Student: What surface does this minibinder cover on its target, the transcription regulator PadR N-terminal domain-containing protein from Gemmatimonadota?

The target is: MRQTAMKSHWFHILLSLADSDLHGTAIMEEVLDRTDRQLRLWPGKLYGALREMTDAGLIGEVAAPDGAPTEGGKRRFYSITREGRMELAEEVERLATIVRIAEAKGAGPRTA

The starting binder is: MLSFFASDRDMLRFVKQMVKELAEIVERAERGELTRRDIRELEGIYEDKNFAQFLKDLGKESDDEEFRRYLRALERLYRELLRIYRRLRNA

In silico complex, binder last:
């Protein structure tokens, strides 16, 4: 069980990959949509995180599922690994516990 | 290297959209009308220490004249936004 928060951008990346293999701009757009356009993962930060998470074994690079890039381009999609799913599930559990505590204290969205 | 785009068309669309959005922030800054959202965007791009390298690598993806024109505009806007944010932090 996680003792401390996952990095916010790592959480959003893993969550975006939980049900689909995605390329970089698709991850950026899903995070924007999920956060009501409040959180933009800037490209340099996103690319650096994808490398770190690949090195940590949380995600892997895979070939594009369908369609081809242009002749001059090589496309990489990212896929969440089993370890990545385990880490994501642990973070979700940590957050769910925090939400239950907040609700018990009358601090949740329903009490406003 | 850049696995960000579904196609060259998507790449050009992305750069055009960034130019539009960042130019609007610069214009608001020139009028003294930066919003809270603008400040958040400025902080985000300032904190993205790899963004300059990302733009350099992006420049290697296509020799298309329209693409390179927008990319140069984006590079100019990026530098201007960094200057704007540094002034805000140091004021």
């Amino acid at each position: 069980m996680r003792q401390t928060a996952m990095k916010s951008h790592w959480f959003h990346i893993l969550l975006s990959l939980a049900d689909s293999d995605l390329h970089g701009t698709a991850i950026m757009e899903e995070v924007l949509d999920r956060t009501d356009r409040q959180l933009r993962l800037w490209p340099g930060k996103l690319y650096g995180a994808l490398r770190e998470m690949t090195d940590a074994g949380l995600i892997g690079e895979v070939a594009a599922p369908d369609g081809a890039p242009t002749e001059g381009g090589k496309r990489r999609f990212y896929s969440i690994t089993r370890e990545g799913r385990m880490e994501l599930a642990e973070e979700v559990e940590r957050l769910a516990t925090i939400v239950r505590i907040a609700e018990a204290k009358g601090a949740g969205p329903r009490t406003a | 290297m850049l696995s960000f785009f579904a196609s060259d068309r998507d790449m050009l669309r992305f750069v055009k959209q960034m130019v539009k959005e960042l130019a609007e922030i610069v214009e608001r800054a020139e009028r003294g009308e930066l919003t809270r959202r603008d400040i958040r965007e400025l902080e985000g791009i300032y904190e993205d220490k790899n963004f300059a390298q990302f733009l350099k690598d992006l420049g290697k993806e296509s020799d298309d004249e329209e693409f390179r024109r927008y990319l140069r505009a984006l590079e100019r806007l990026y530098r201007e936004l960094l200057r704007i944010y540094r002034r805000l932090r140091n004021a």

Tutor: It covers a patch of helices and loops where the target's M28, W42, P43 and Y47 offer nonpolar surface and several arginines offer charge. Every structure here is modelled, and every effect on binding comes from computation rather than experiment. Each design is compared with the parent, the best binder so far.

Student: What happens to binding when the binder carries F4M and E21H?

Tutor: It is predicted to stay about level, so the parent stays. In the binder's opening loop, M4 keeps backbone hydrogen bonding but loses the ring's packing against target G24, T25, M28, P43 and L46. In helix 1, H21 replaces a salt bridge to target R40 with a hydrogen bond and packing.

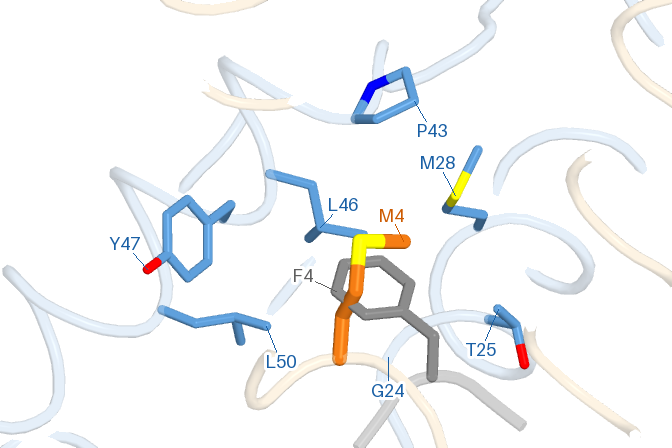
F4M, with the old side chain gray, the new one orange, and target residues including G24, P43 and L46 blue. Throughout, dashed lines are the polar contacts of just the one model drawn; some don't hold up in repeat predictions, and the text doesn't count them.

Student: Where does D48Y with F51M stand relative to the parent?

Tutor: Ahead in predicted binding, so both substitutions carry forward. Loop residue 48 gives up its packing and its hydrogen bonds to the backbone of target G44 and K45. Residue 51, in helix 3, moves from target P43 to G44. Binder S3 gains contacts with target E61 and F77, which may offset the losses.

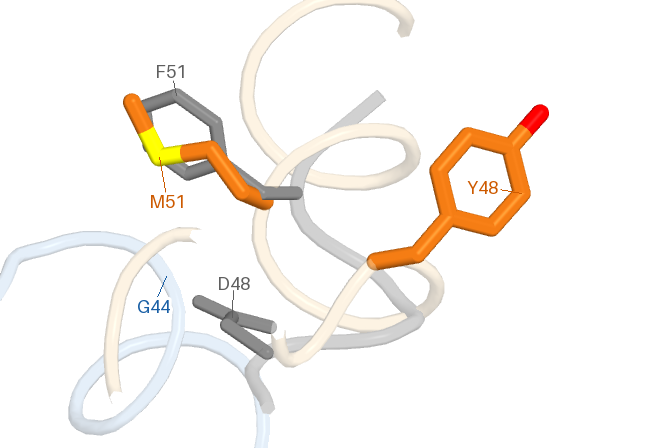
D48Y and F51M near target G44, with the old binder laid onto the new pose.

Student: If A6N and Q53D are the only differences, does binding remain the same?

Tutor: No, it is predicted to fall sharply. Loop residue 6 still touches target H23, and D53 in helix 3 turns packing against target R51 into a salt bridge. However, binder L2, D8 and D10 lose polar contacts, which may outweigh that gain.

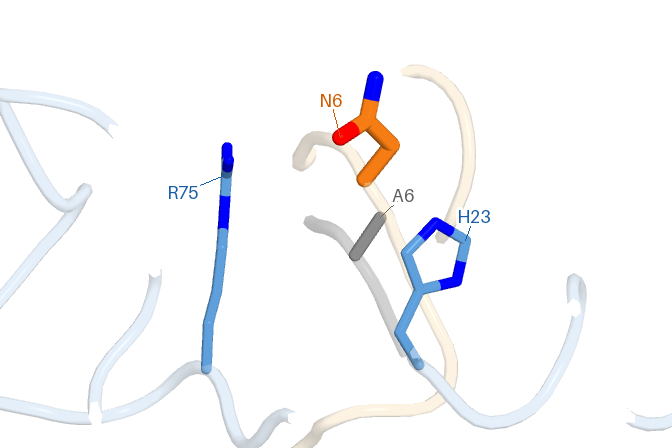
A6N beside target H23 and R75.

Student: Does binding get worse or better with L22I and F54Y?

Tutor: Far worse, by prediction. In the parent, L22 rests against target W42, and F54 in helix 3 against target P43 and Y47. The new design cannot be placed reliably, so contacts cannot show which substitution matters.

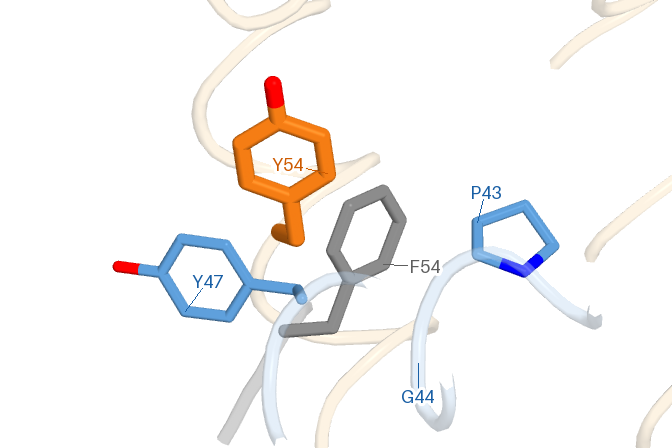
F54Y beside target P43, G44 and Y47.

Student: What happens with F4L and R9K?

Tutor: Predicted binding deteriorates greatly, and the binder shifts. L4 keeps its backbone hydrogen bonds but loses packing with target T25, Y47 and L50. K9, in helix 1, loses arginine's salt bridge and hydrogen bond to target E71. Either loss could contribute.

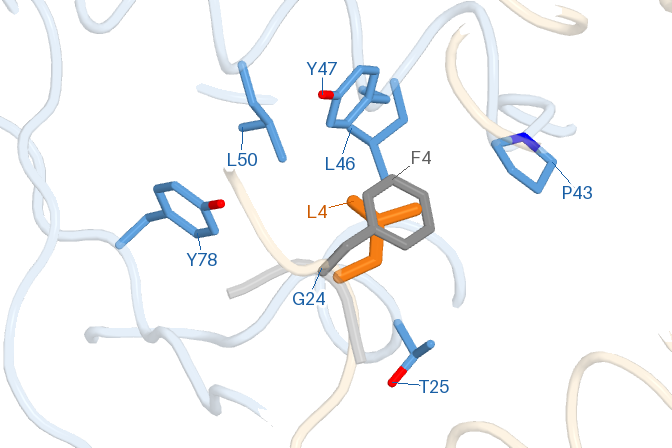
F4L among target T25, L46, Y47 and L50.

Student: Where does M1H stand?

Tutor: Far behind the parent in predicted binding. The binder's first residue leaves target Y47 for K74, while L2 and S3 lose backbone hydrogen bonds to target R76 and G24. Methionine's flexible, nonpolar chain may help seat the whole loop.

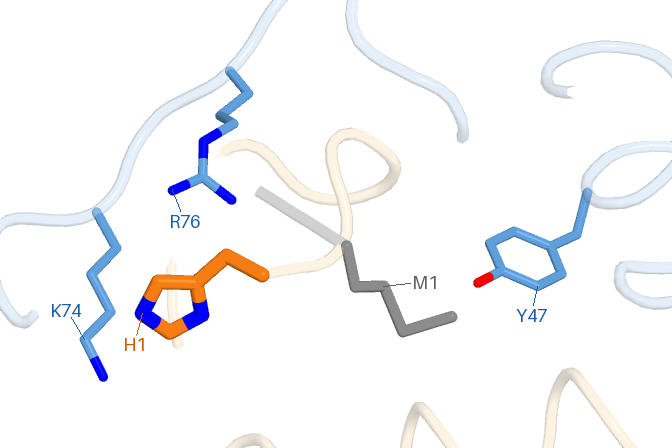
M1H with target Y47, K74 and R76.

Student: Would binding remain the same with I45V and Q53W?

Tutor: No, a large decrease is expected. V45, in helix 2, still meets target W42, but W53 loses glutamine's contact with target R51. Binder L2 and S3 also lose hydrogen bonds, so the cost may be partly indirect.

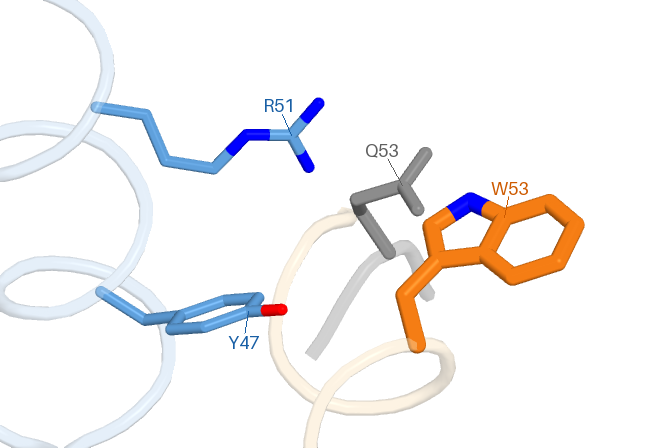
Q53W near target Y47 and R51.

Student: Is binding worse or better with F4Y and S7P?

Tutor: Much worse in the prediction, with no dependable placement. The parent's F4 nestles among target P43, L46, Y47 and L50, and its S7 touches target E71. A buried hydroxyl or a proline-stiffened loop could be responsible.

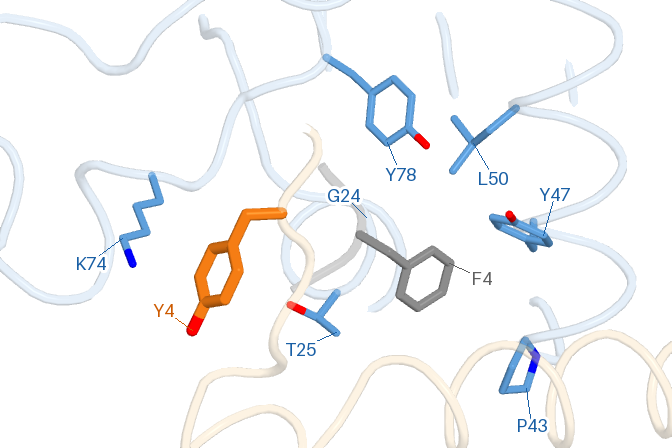
F4Y laid onto the earlier pose, near target P43, Y47 and L50.

Student: What does E41D do to binding?

Tutor: It is predicted to improve it, and this design becomes the parent. The shorter acid in helix 2 lies against target W42, as glutamate does, while binder D10 loses a hydrogen bond to target T25. These contacts do not explain the gain.

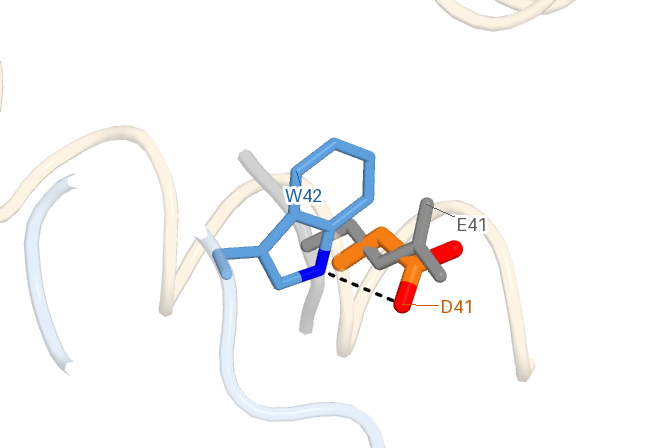
E41D beside target W42.

Student: How does L22F with N50Q compare with that parent?

Tutor: About level in predicted binding, so neither is kept. F22 still meets target W42. Q50, in helix 3, stays against target G44 and trades packing on G48 for a hydrogen bond to its backbone. Gains and losses elsewhere may cancel.

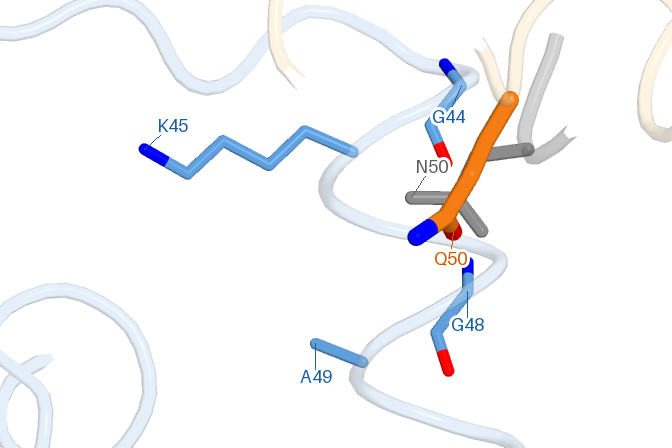
N50Q near target G44 and G48.

Student: With only F4Y and R37Y changed, is binding the same?

Tutor: No, it is predicted to decrease. Y4 keeps phenylalanine's contacts, but Y37 in helix 2 loses a hydrogen bond to the backbone of the target's own R37. Binder L2, F14 and E47 also lose contacts, and neither substitution can be singled out.

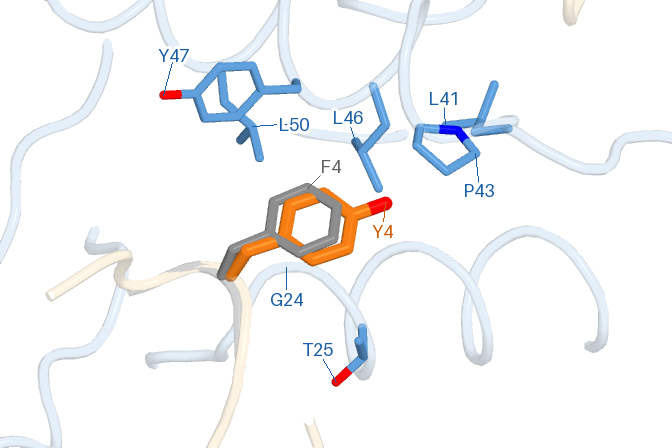
F4Y among target G24, T25, L46, Y47 and L50.

Student: Do S3D and D57E make binding worse or better?

Tutor: Far worse, as computed, and the binder's position becomes uncertain. The parent's S3 hydrogen bonds to target E61, so aspartate there might be repelled. Its D57, in helix 3, engages target Y47 and R51, an arrangement that a longer acid might strain.

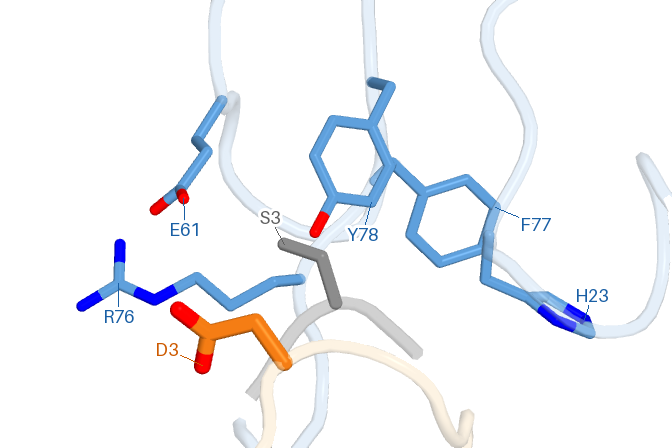
S3D near target E61, R76, F77 and Y78.

Student: What happens when the binder carries N50Y and Q53Y?

Tutor: Modelled binding drops steeply. Y50 retains contact with target G44 and G48, but Y53 only grazes target Y47 and R51, whereas glutamine sits against R51. Binder L2 and S3 lose contacts too, suggesting that the added bulk disturbs the fit.

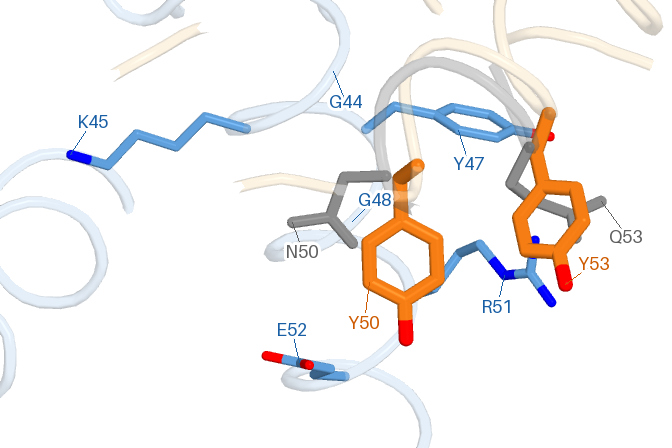
N50Y and Q53Y along target G44, Y47, G48 and R51.

Student: Where does F4T with N50Y stand?

Tutor: Far behind, by prediction, without a trustworthy pose. Small, polar threonine probably cannot replace the ring against target L46, Y47 and L50, although Y50, in place of the asparagine against target G44 and G48, may share the blame.

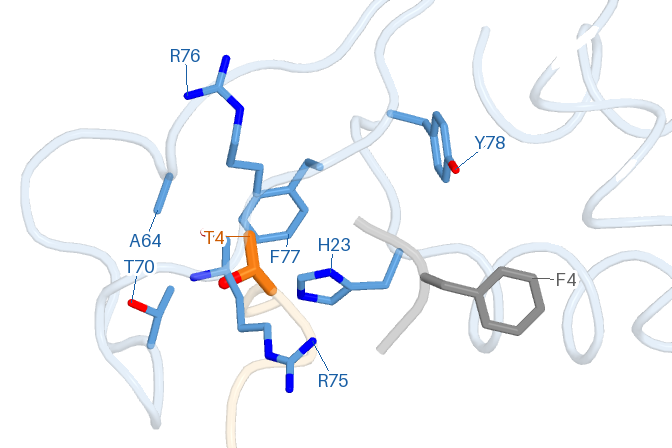
F4T laid onto the earlier pose, with target H23, R76, F77 and Y78.

Student: Would Y48D and A52P leave binding unchanged?

Tutor: No, it is expected to increase, and both carry forward. Unlike tyrosine, D48 fits against target W42, G44 and K45 and hydrogen bonds to the backbone of the latter two. Residue 52 makes no lasting target contact before or after, though proline might shape the start of helix 3. Since removing and restoring D48 both accompany gains, each with a partner substitution, its own contribution is unresolved.

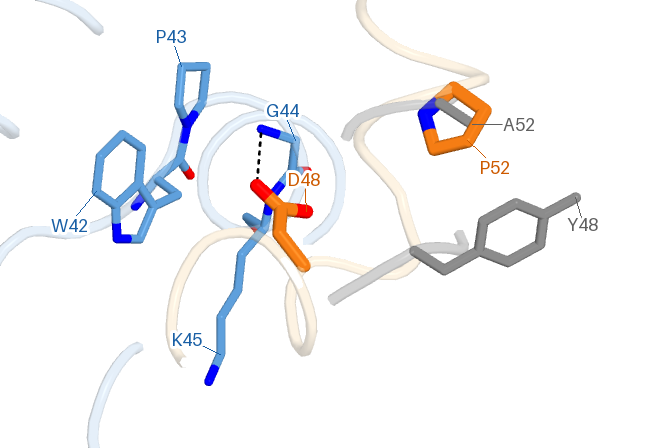
Y48D and A52P near target W42, G44 and K45, with the old binder laid onto the new pose.

Student: Is binding worse or better with R9P and R37Y?

Tutor: Much worse, according to the prediction, which yields no reliable complex. The parent's R9 pairs with target E71, while its R37 only brushes the target. Proline removes that pairing's positive charge and may distort helix 1, but its effect is not isolated.

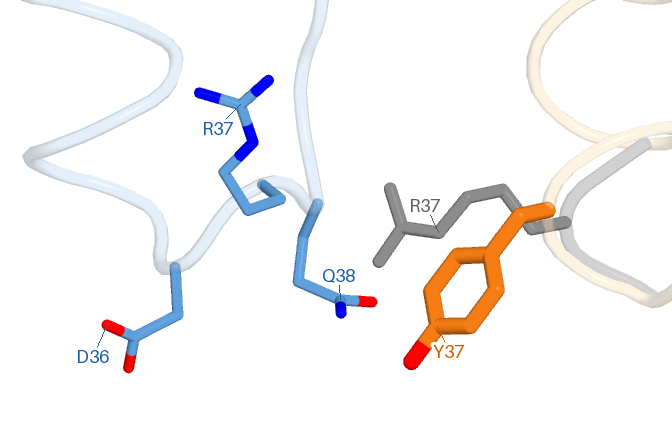
R37Y laid onto the earlier pose, near target D36, R37 and Q38.

Student: What happens with S7D and M51Q?

Tutor: Predicted binding deteriorates sharply, and the binder moves. D7 leaves target E71, perhaps through repulsion, and scarcely reaches K74. Polar Q51 only skims target P43, G44 and K45, losing methionine's packing against P43.

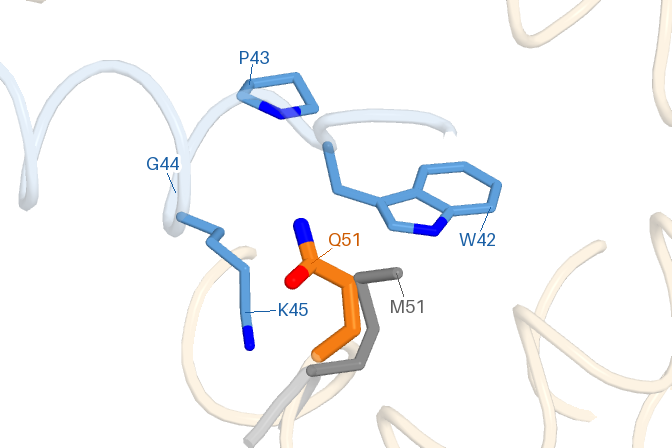
M51Q near target P43, G44 and K45, with the old binder laid onto the new pose.

Student: Where does L2F with E21R stand?

Tutor: Behind the parent in predicted binding. Residue 2 moves from target R76 to Y47, apparently displacing binder M1. Reversing the charge at position 21 removes the salt bridge to target R40. Both could contribute.

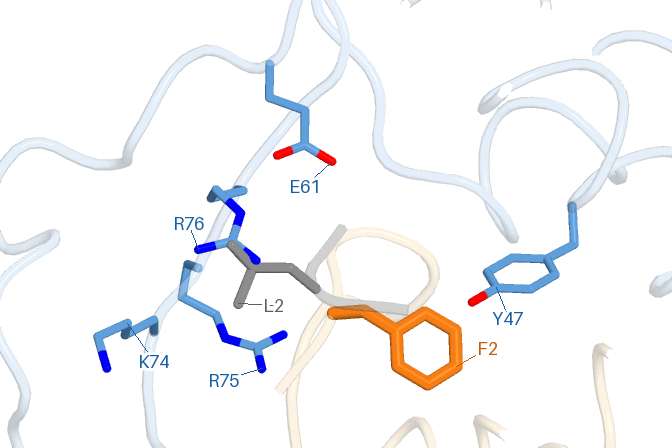
L2F with target Y47 and R76.

Student: Which design is best overall?

Tutor: The one carrying E41D, F51M and A52P, with D48 restored. Its predicted binding is far better than the starting binder's, and its interface is modelled with confidence.

Its sequence is: MLSFFASDRDMLRFVKQMVKELAEIVERAERGELTRRDIRDLEGIYEDKNMPQFLKDLGKESDDEEFRRYLRALERLYRELLRIYRRLRNA

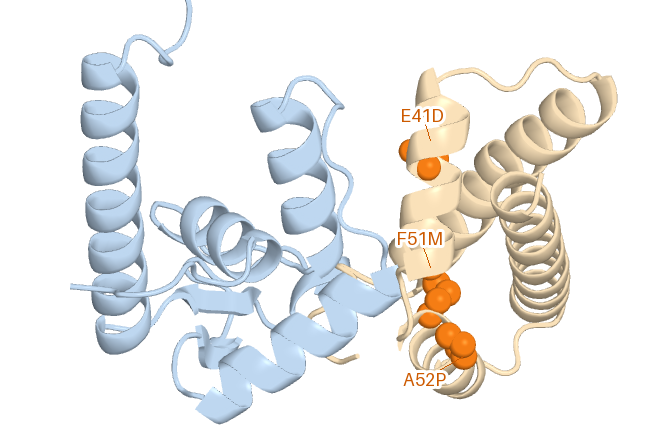
The final complex, with the target pale blue, the binder pale orange, and side chains that differ from the start as orange spheres.

Student: So what does this target want from a binder?

Tutor: The predictions favor an opening loop whose backbone hydrogen bonds to target G24 and T25, with methionine at 1, a small hydrogen-bonding serine at 3 and phenylalanine at 4, though methionine at 4 holds level in one paired design. They favor nonpolar side chains at binder 14, 18, 22, 45, 51 and 54 around target W42 and P43, and aspartate over glutamate at 41. D48 and P52 are favored as a pair.

Around that core, the best model matches charges: binder D8, R9, E21 and D57 meet target R75, E71, R40 and R51, respectively. The predictions argue against histidine at 1 and, less certainly because the substitutions come in pairs, against leucine, threonine or tyrosine at 4, acids at 3 or 7, proline at 7 or 9, and aspartate or bulky aromatics at 53.